# Variants of a minibinder against a DUF3830 family protein

The target was a DUF3830 family protein from Deinococcaceae.

Target sequence: MLLTFRFGDEVLRADLDPANAPRTCEALTGALVEPVRIRVKHAMFTGPEMSMQLPHDRYAHLLEVPQEAATILPQPGQVLFTPLPAYVWPGARTPILDLGLYYGPHARTFFPVGWLPGNAFARVRPEDFEAMRRIGAGLLDTGARDVELTVQGR

Starting binder sequence: SKSKNMTKEEIEHALFKIANKIDEGITSEELRKVIKELLGDAITEEKVDELVDALMELQEIKQNDDPPDRDLMRRIDRILKEIIEKN

This is the structural model for those sequences.
Amino acid sequence: MLLTFRFGDEVLRADLDPANAPRTCEALTGALVEPVRIRVKHAMFTGPEMSMQLPHDRYAHLLEVPQEAATILPQPGQVLFTPLPAYVWPGARTPILDLGLYYGPHARTFFPVGWLPGNAFARVRPEDFEAMRRIGAGLLDTGARDVELTVQGR
Amino acid sequence: SKSKNMTKEEIEHALFKIANKIDEGITSEELRKVIKELLGDAITEEKVDELVDALMELQEIKQNDDPPDRDLMRRIDRILKEIIEKN
């Protein structure tokens, strides 16, 4: 089963890992029944991360996904899902449903409020790594971009 | 100071670029130069010094694959907020 990230004409393909993150994979595949258009932006502190947030009002059930395969040390190509309740830090007035695509080395998932581990539920295919690195680093120049998420296969 | 040269959004974007320079490996002298080039008059010399010191500590921690302590991350957050909010 495949999670795709479409950036205009370019697509990054991530294989889901239900063996290690079964409940995360089941929840996201059940929620993402249609393509979802959202914004992606570069993280400020975690390092080489493309950060995307699912609309909290539409996908509120995803807050119930427990920690599984959770890491604070994501590796290149890993996709992490981090459901966070409202007010995880000052100014976070709504829940957060974060999808983090880590495109390079030395990422750390820590913020001023402490460690925020994410569920490592998918991994970008190695043949897409060059495009992944270029797109990810490019967000530092462009700012936020549109991305289309699609779950494919069964 | 009035923000005749940069908007809050432009300052925030510059801070994103600066913070990510430490993942490329950078000297304190080079980092100071990048900060001044990207922020210019939007940042005081005192804040340049504070930001360089904090980010160089974070770079060392990342290069060693160690987690930073909470006090460092809180200090960085405070510095960034002061730069954004005082412009």
């Amino acid at each position: 089963m495949l999670l795709t990230f479409r950036f205009g004409d370019e697509v990054l393909r991530a294989d889901l890992d239900p063996a290690n993150a079964p409940r995360t994979c089941e929840a996201l595949t059940g929620a993402l029944v249609e393509p979802v258009r959202i914004r992606v932006k570069h993280a400020m502190f975690t390092g080489p991360e493309m950060s995307m947030q699912l609309p909290h009002d539409r996908y509120a059930h995803l807050l119930e996904v427990p920690q599984e395969a959770a890491t604070i040390l994501p590796q290149p190509g890993q996709v992490l899902f981090t459901p966070l309740p409202a007010y995880v830090w000052p100014g976070a007035r709504t829940p957060i449903l974060d999808l983090g695509l880590y495109y390079g080395p030395h990422a750390r998932t820590f913020f001023p409020v402490g460690w925020l581990p994410g569920n490592a539920f998918a991994r970008v295919r190695p043949e897409d790594f060059e495009a992944m690195r270029r797109i990810g680093a490019g967000l530092l120049d462009t700012g936020a971009r549109d991305v289309e998420l699609t779950v494919q296969g069964r | 100071s009035k923000s005749k040269n940069m908007t809050k959004e432009e300052i925030e974007h510059a801070l994103f670029k600066i913070a990510n320079k430490i993942d490329e490996g950078i000297t304190s002298e080079e980092l100071r130069k990048v900060i001044k080039e990207l922020l210019g008059d939007a940042i005081t010399e005192e804040k340049v010094d504070e930001l360089v010191d904090a980010l160089m500590e974070l770079q060392e921690i990342k290069q060693n694959d160690d987690p930073p302590d909470r006090d460092l991350m809180r200090r960085i957050d405070r510095i960034l907020k002061e730069i954004i909010e005082k412009n």

Nothing was measured in the lab: the structures were computed, and each outcome reflects how a prediction model rated the interface.

## 1. L80M

L80M, in binder helix 4, gave a predicted gain and became the running best. Leucine and methionine both lay against target M44 and F45. The more flexible methionine may have fitted this hydrophobic loop better, though the unchanged partners left the reason open.

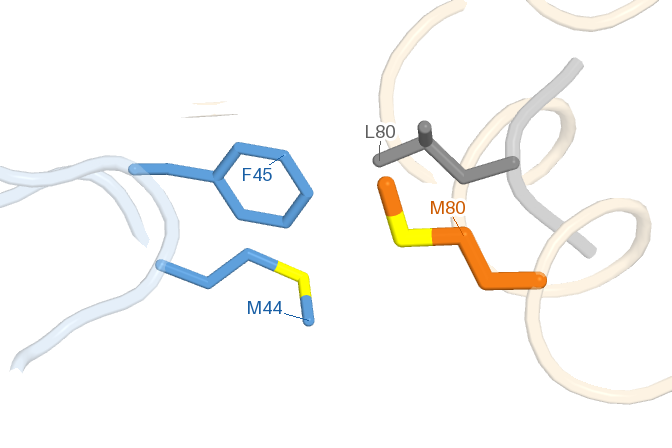
L80M, with the old side chain in gray, the new one in orange, and target M44 and F45 in blue. The close-ups each come from a single predicted structure, whose polar contacts are dashed; the text follows the consensus of the predictions, so the two can differ.

## 2. R74M

Adding R74M, also in helix 4, brought a predicted gain and was carried forward. The arginine had only grazed target P112, whereas methionine settled against both P112 and W89. A nonpolar chain probably suited those rings better, even though binder R70 lost its packing with target V113, and binder M80 with target F45.

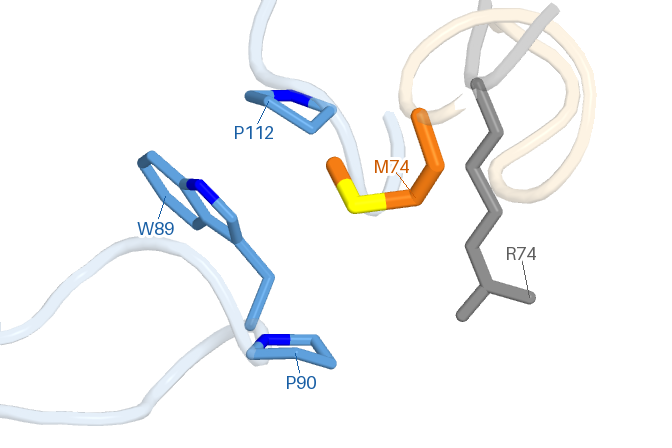
R74M beside target W89, P90 and P112.

## 3. N20S

In helix 1, N20S produced a predicted loss. The asparagine had hydrogen-bonded to the backbone of target A43 while resting on L140. Serine kept the L140 contact but not the bond, presumably because its hydroxyl could not reach as far as the amide.

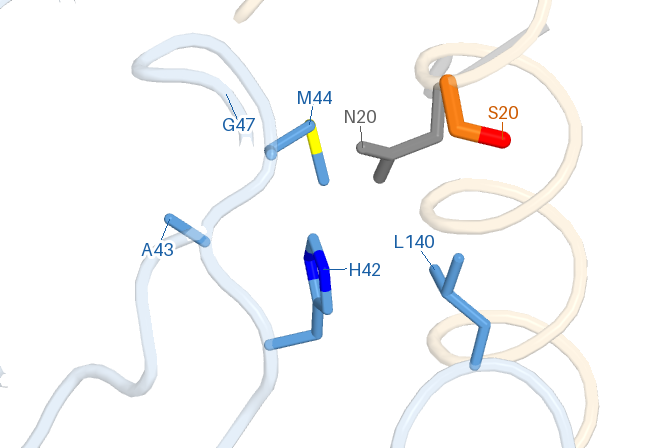
N20S with target H42, A43, M44, G47 and L140.

## 4. M73V

The helix 4 replacement M73V caused a large predicted loss. Methionine had spanned target F45, F110 and P112, linking two loops, and the shorter valine no longer reached F45. Binder A19 also came away from target M44 and F45, and binder H13 from target D141, suggesting that the disturbance spread to helix 1.

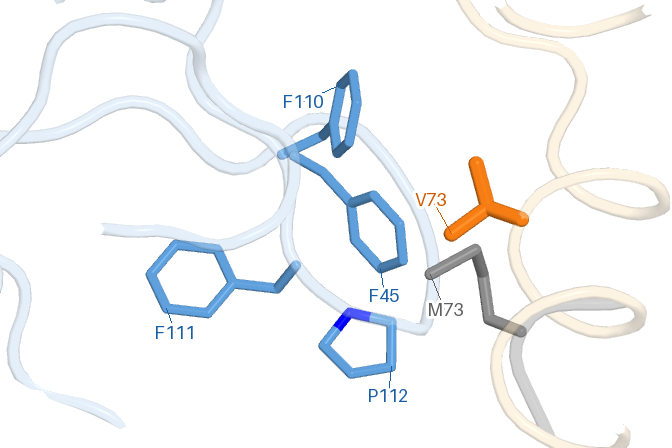
M73V with target F45, F110, F111 and P112.

## 5. P68L

P68L, in the binder loop before helix 4, led to a large predicted loss. Proline had sat against target F110 and G114. The leucine variant could not be placed reliably on the target, so there were no new contacts to interpret. Proline's rigid ring may have been holding the loop in shape.

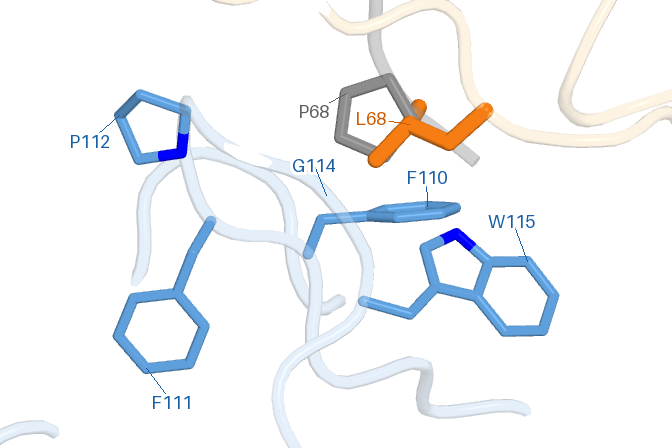
P68L near target F110, F111, P112, G114 and W115.

## 6. R70I

With R70I in helix 4 came a predicted gain and a new running best. Arginine had merely brushed target P112 and V113. Isoleucine packed against P112, and binder D65 picked up a contact with target W115. As at binder position 74, the surface around P112 seemed to prefer a hydrophobic neighbor to a charged one.

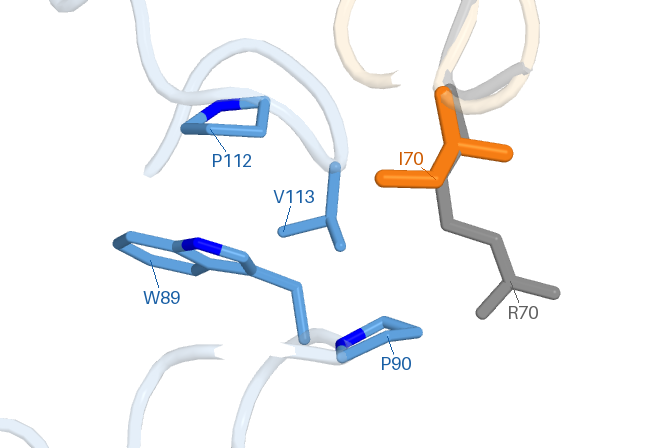
R70I beside target W89, P90, P112 and V113.

## 7. P68I

The loop replacement P68I resulted in a large predicted loss. Isoleucine touched the same target residues as proline did in the running best: F110, G114 and W115. Elsewhere, however, binder H13, K62 and D65 lost their packing against target L140, F110 and W115, respectively. Proline's value may therefore have lain in positioning the rest of the interface.

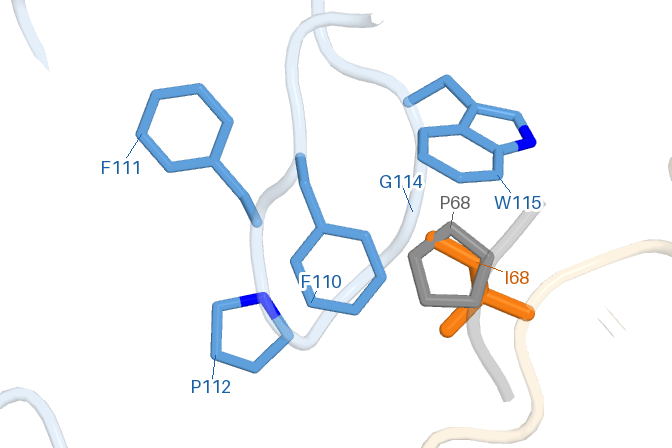
P68I with target F110, F111, P112, G114 and W115.

## 8. N20A

N20A came out as a predicted loss. In the running best, this helix 1 asparagine hydrogen-bonded to the backbone of target A43 and M44. Alanine made neither bond and hardly reached target L140. Binder H13 shifted its packing from target L140 to T142, and binder I76 left target F45. Like serine, alanine pointed to a need for the amide.

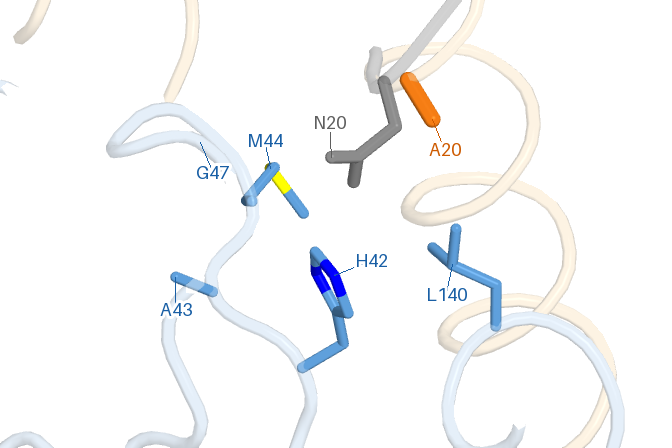
N20A with target H42, A43, M44, G47 and L140.

## 9. L58I and M80A

Together, L58I in helix 3 and M80A in helix 4 yielded a predicted gain, and both entered the running best. Isoleucine kept leucine's contacts with target F45 and F110, while alanine gave up methionine's contact with target M44. Binder I22 and L55 now reached target F45, although binder P68 lost target W115. The helices may have closed more snugly around F45, but neither replacement was tried alone, so the credit could not be assigned.

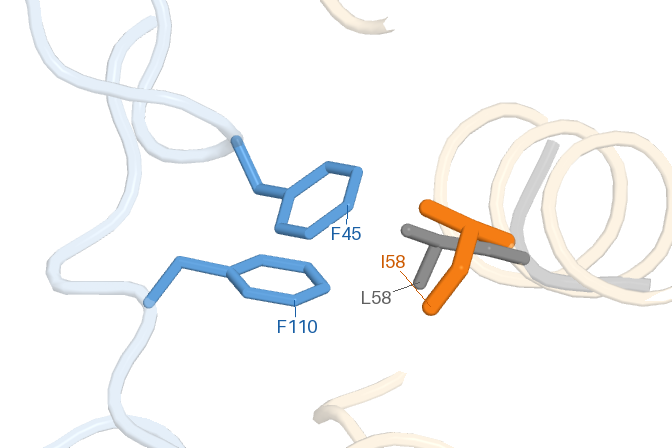
L58I beside target F45 and F110.

## 10. P68F

For P68F, the outcome was a large predicted loss. Phenylalanine retained proline's contacts with target F110 and G114 and added P112 and V113. Yet binder I58 and K62 parted from target F110, and binder D65 from target W115. The bulky ring apparently won its contacts at its neighbors' expense, and it also lacked proline's backbone constraint.

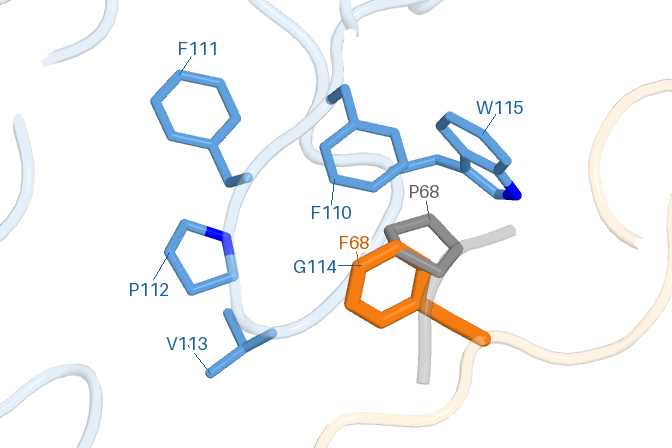
P68F with the target loop from F110 to W115.

## 11. F16L and P68L

Combining F16L in helix 1 with P68L in the loop gave a large predicted loss. Binder F16 had covered target K41, H42, A43 and M44, of which leucine kept only H42. Binder L68 held target F110 but not G114. Binder I58 and M73 also lost target F110, and binder N20 lost its bond to target M44. The earlier proline replacements made P68L a suspect, though this variant could not separate the two changes.

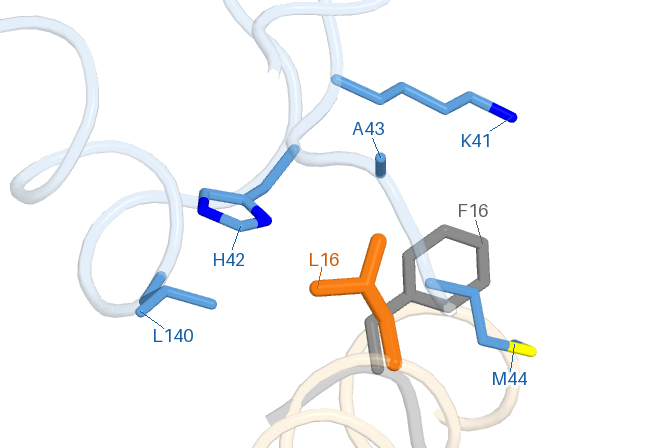
F16L in the paired variant, with target K41, H42, A43, M44 and L140.

## 12. F16L

On its own, F16L left the prediction essentially unchanged and was not kept. Leucine again touched only target H42, while binder P68 regained target W115. Phenylalanine's broader footprint thus seemed dispensable, which implicated P68L in the preceding loss.

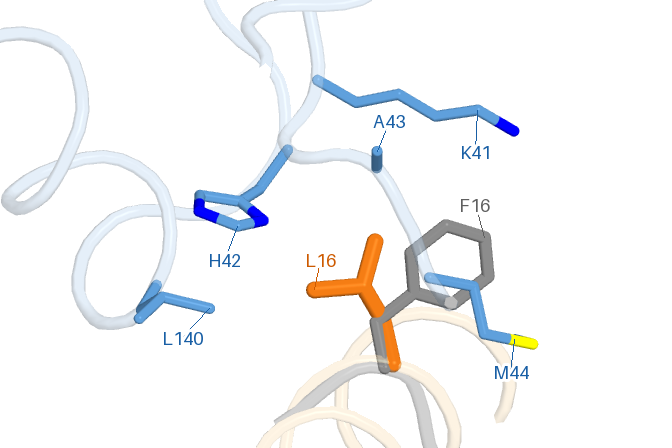
F16L alone, with target K41, H42, A43, M44 and L140.

## 13. D23E and I70V

The variant carrying D23E in helix 1 and I70V in helix 4 showed a predicted loss. Like aspartate, glutamate only skimmed target G47, now brushing F45 too. Valine lay against target P112 and V113 and formed a backbone-to-backbone hydrogen bond with P112. Meanwhile, binder N20 lost its bond to target M44, and binder D65 its contact with target W115. Those losses may have outweighed the new bond, but neither replacement could be singled out.

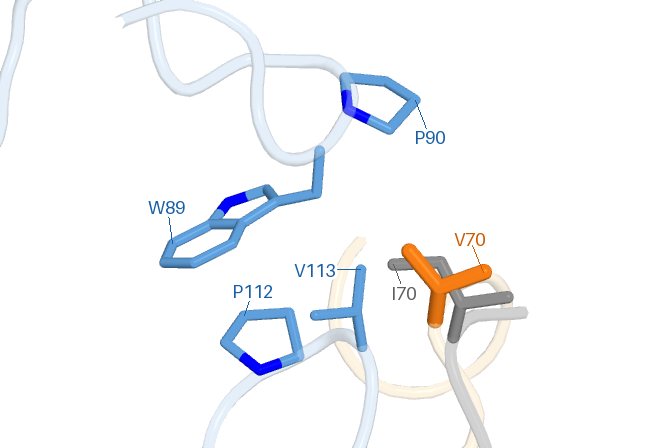
I70V beside target W89, P90, P112 and V113.

## 14. A19L

A19L in helix 1 incurred a large predicted loss. Alanine's methyl group had nestled against target M44 and F45, and with leucine no dependable arrangement of the complex emerged. There was probably too little room for the larger side chain.

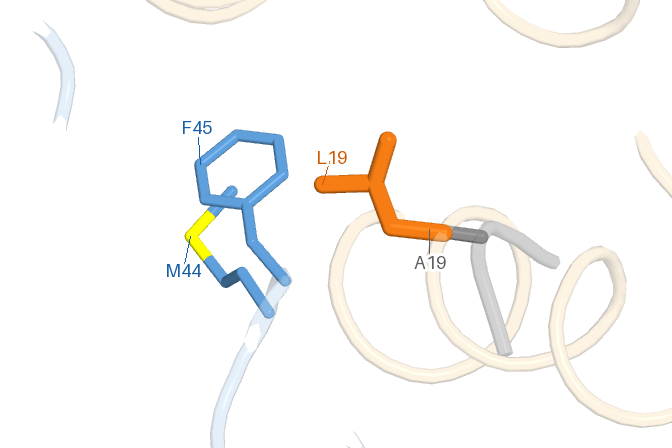
A19L near target M44 and F45.

## 15. L15Q and D69E

Pairing L15Q in helix 1 with D69E in the loop ended in a large predicted loss, and the binder sat differently on the target. Leucine had lightly touched target M44, whereas glutamine found no consistent partner. Binder position 69 exchanged a glancing contact with target P112 for one with R108. Such marginal contacts explained neither the size of the loss nor which replacement caused it.

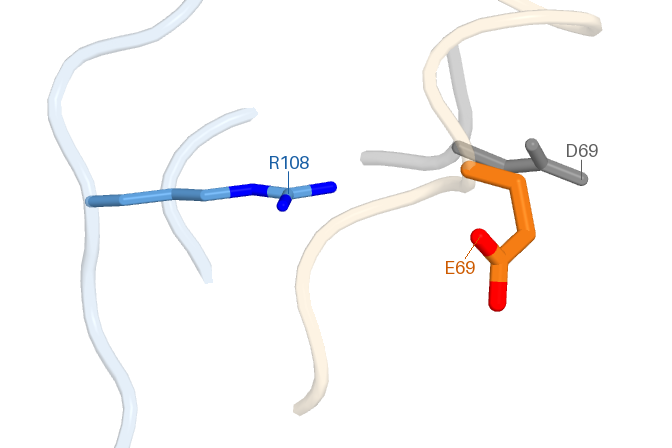
D69E near target R108, with the old binder superimposed on the new pose.

## 16. L15I

L15I made no appreciable predicted difference, and the running best stood. Both side chains only grazed target M44, consistent with a conservative change at the edge of the interface. Target W115 gained contact with binder P68 and lost it with binder D65, while binder F16 slipped off target H42.

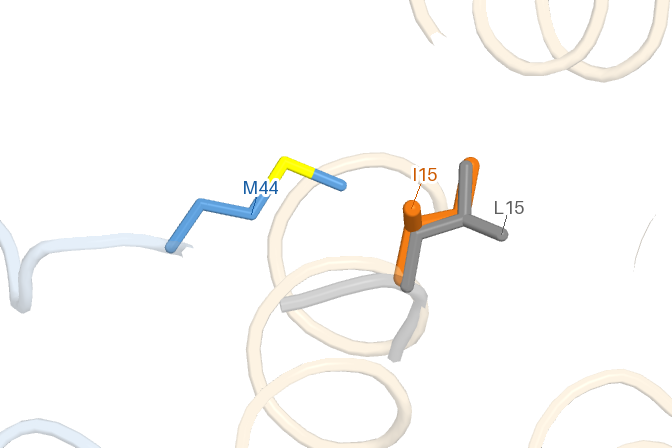
L15I beside target M44.

## The best design and what the target wanted

The best design was variant 9, which differed from the start by L58I, R70I, R74M and L80A. It represented a large predicted gain over the starting binder, and its interface was modelled with confidence.

Final binder sequence: SKSKNMTKEEIEHALFKIANKIDEGITSEELRKVIKELLGDAITEEKVDELVDALMEIQEIKQNDDPPDIDLMMRIDRIAKEIIEKN

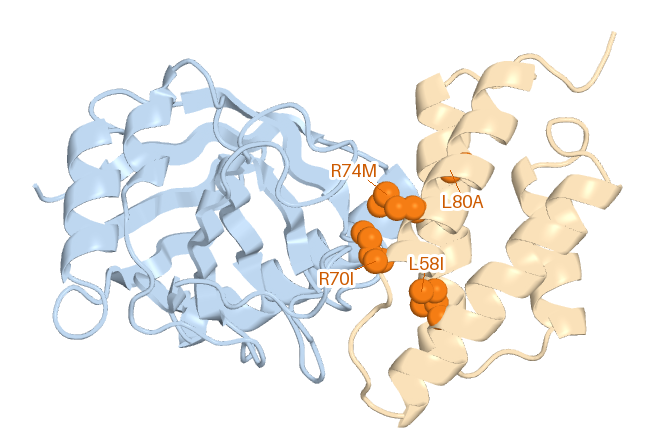
The final complex, with the target in pale blue, the binder in pale orange and the side chains that differ from the start as orange spheres.

The predictions favored hydrophobic coverage of two target loops, one bearing M44 and F45, the other F110 and P112. A long methionine at binder position 73 bridged them, and binder I70 and M74 suited target P112 better than arginines did. Binder I22, L55, I58 and I76 gathered around target F45, with the benefit of binder I58 and A80 shown only as a pair.

They also favored a rigid proline at binder position 68, a small alanine at 19 and an asparagine at 20 to bond with the target backbone. Salt bridges from binder E9, K17 and D65 to target R39, D141 and R108, respectively, and hydrogen bonds from binder H13 and K62 to the target backbone completed the modelled interface, but those positions were never varied.

On the binder, F16L and L15I were each tolerated. The predictions argued against enlarging A19, shortening N20 or M73, or exchanging P68 for a larger hydrophobic residue, even one that touched more of the target.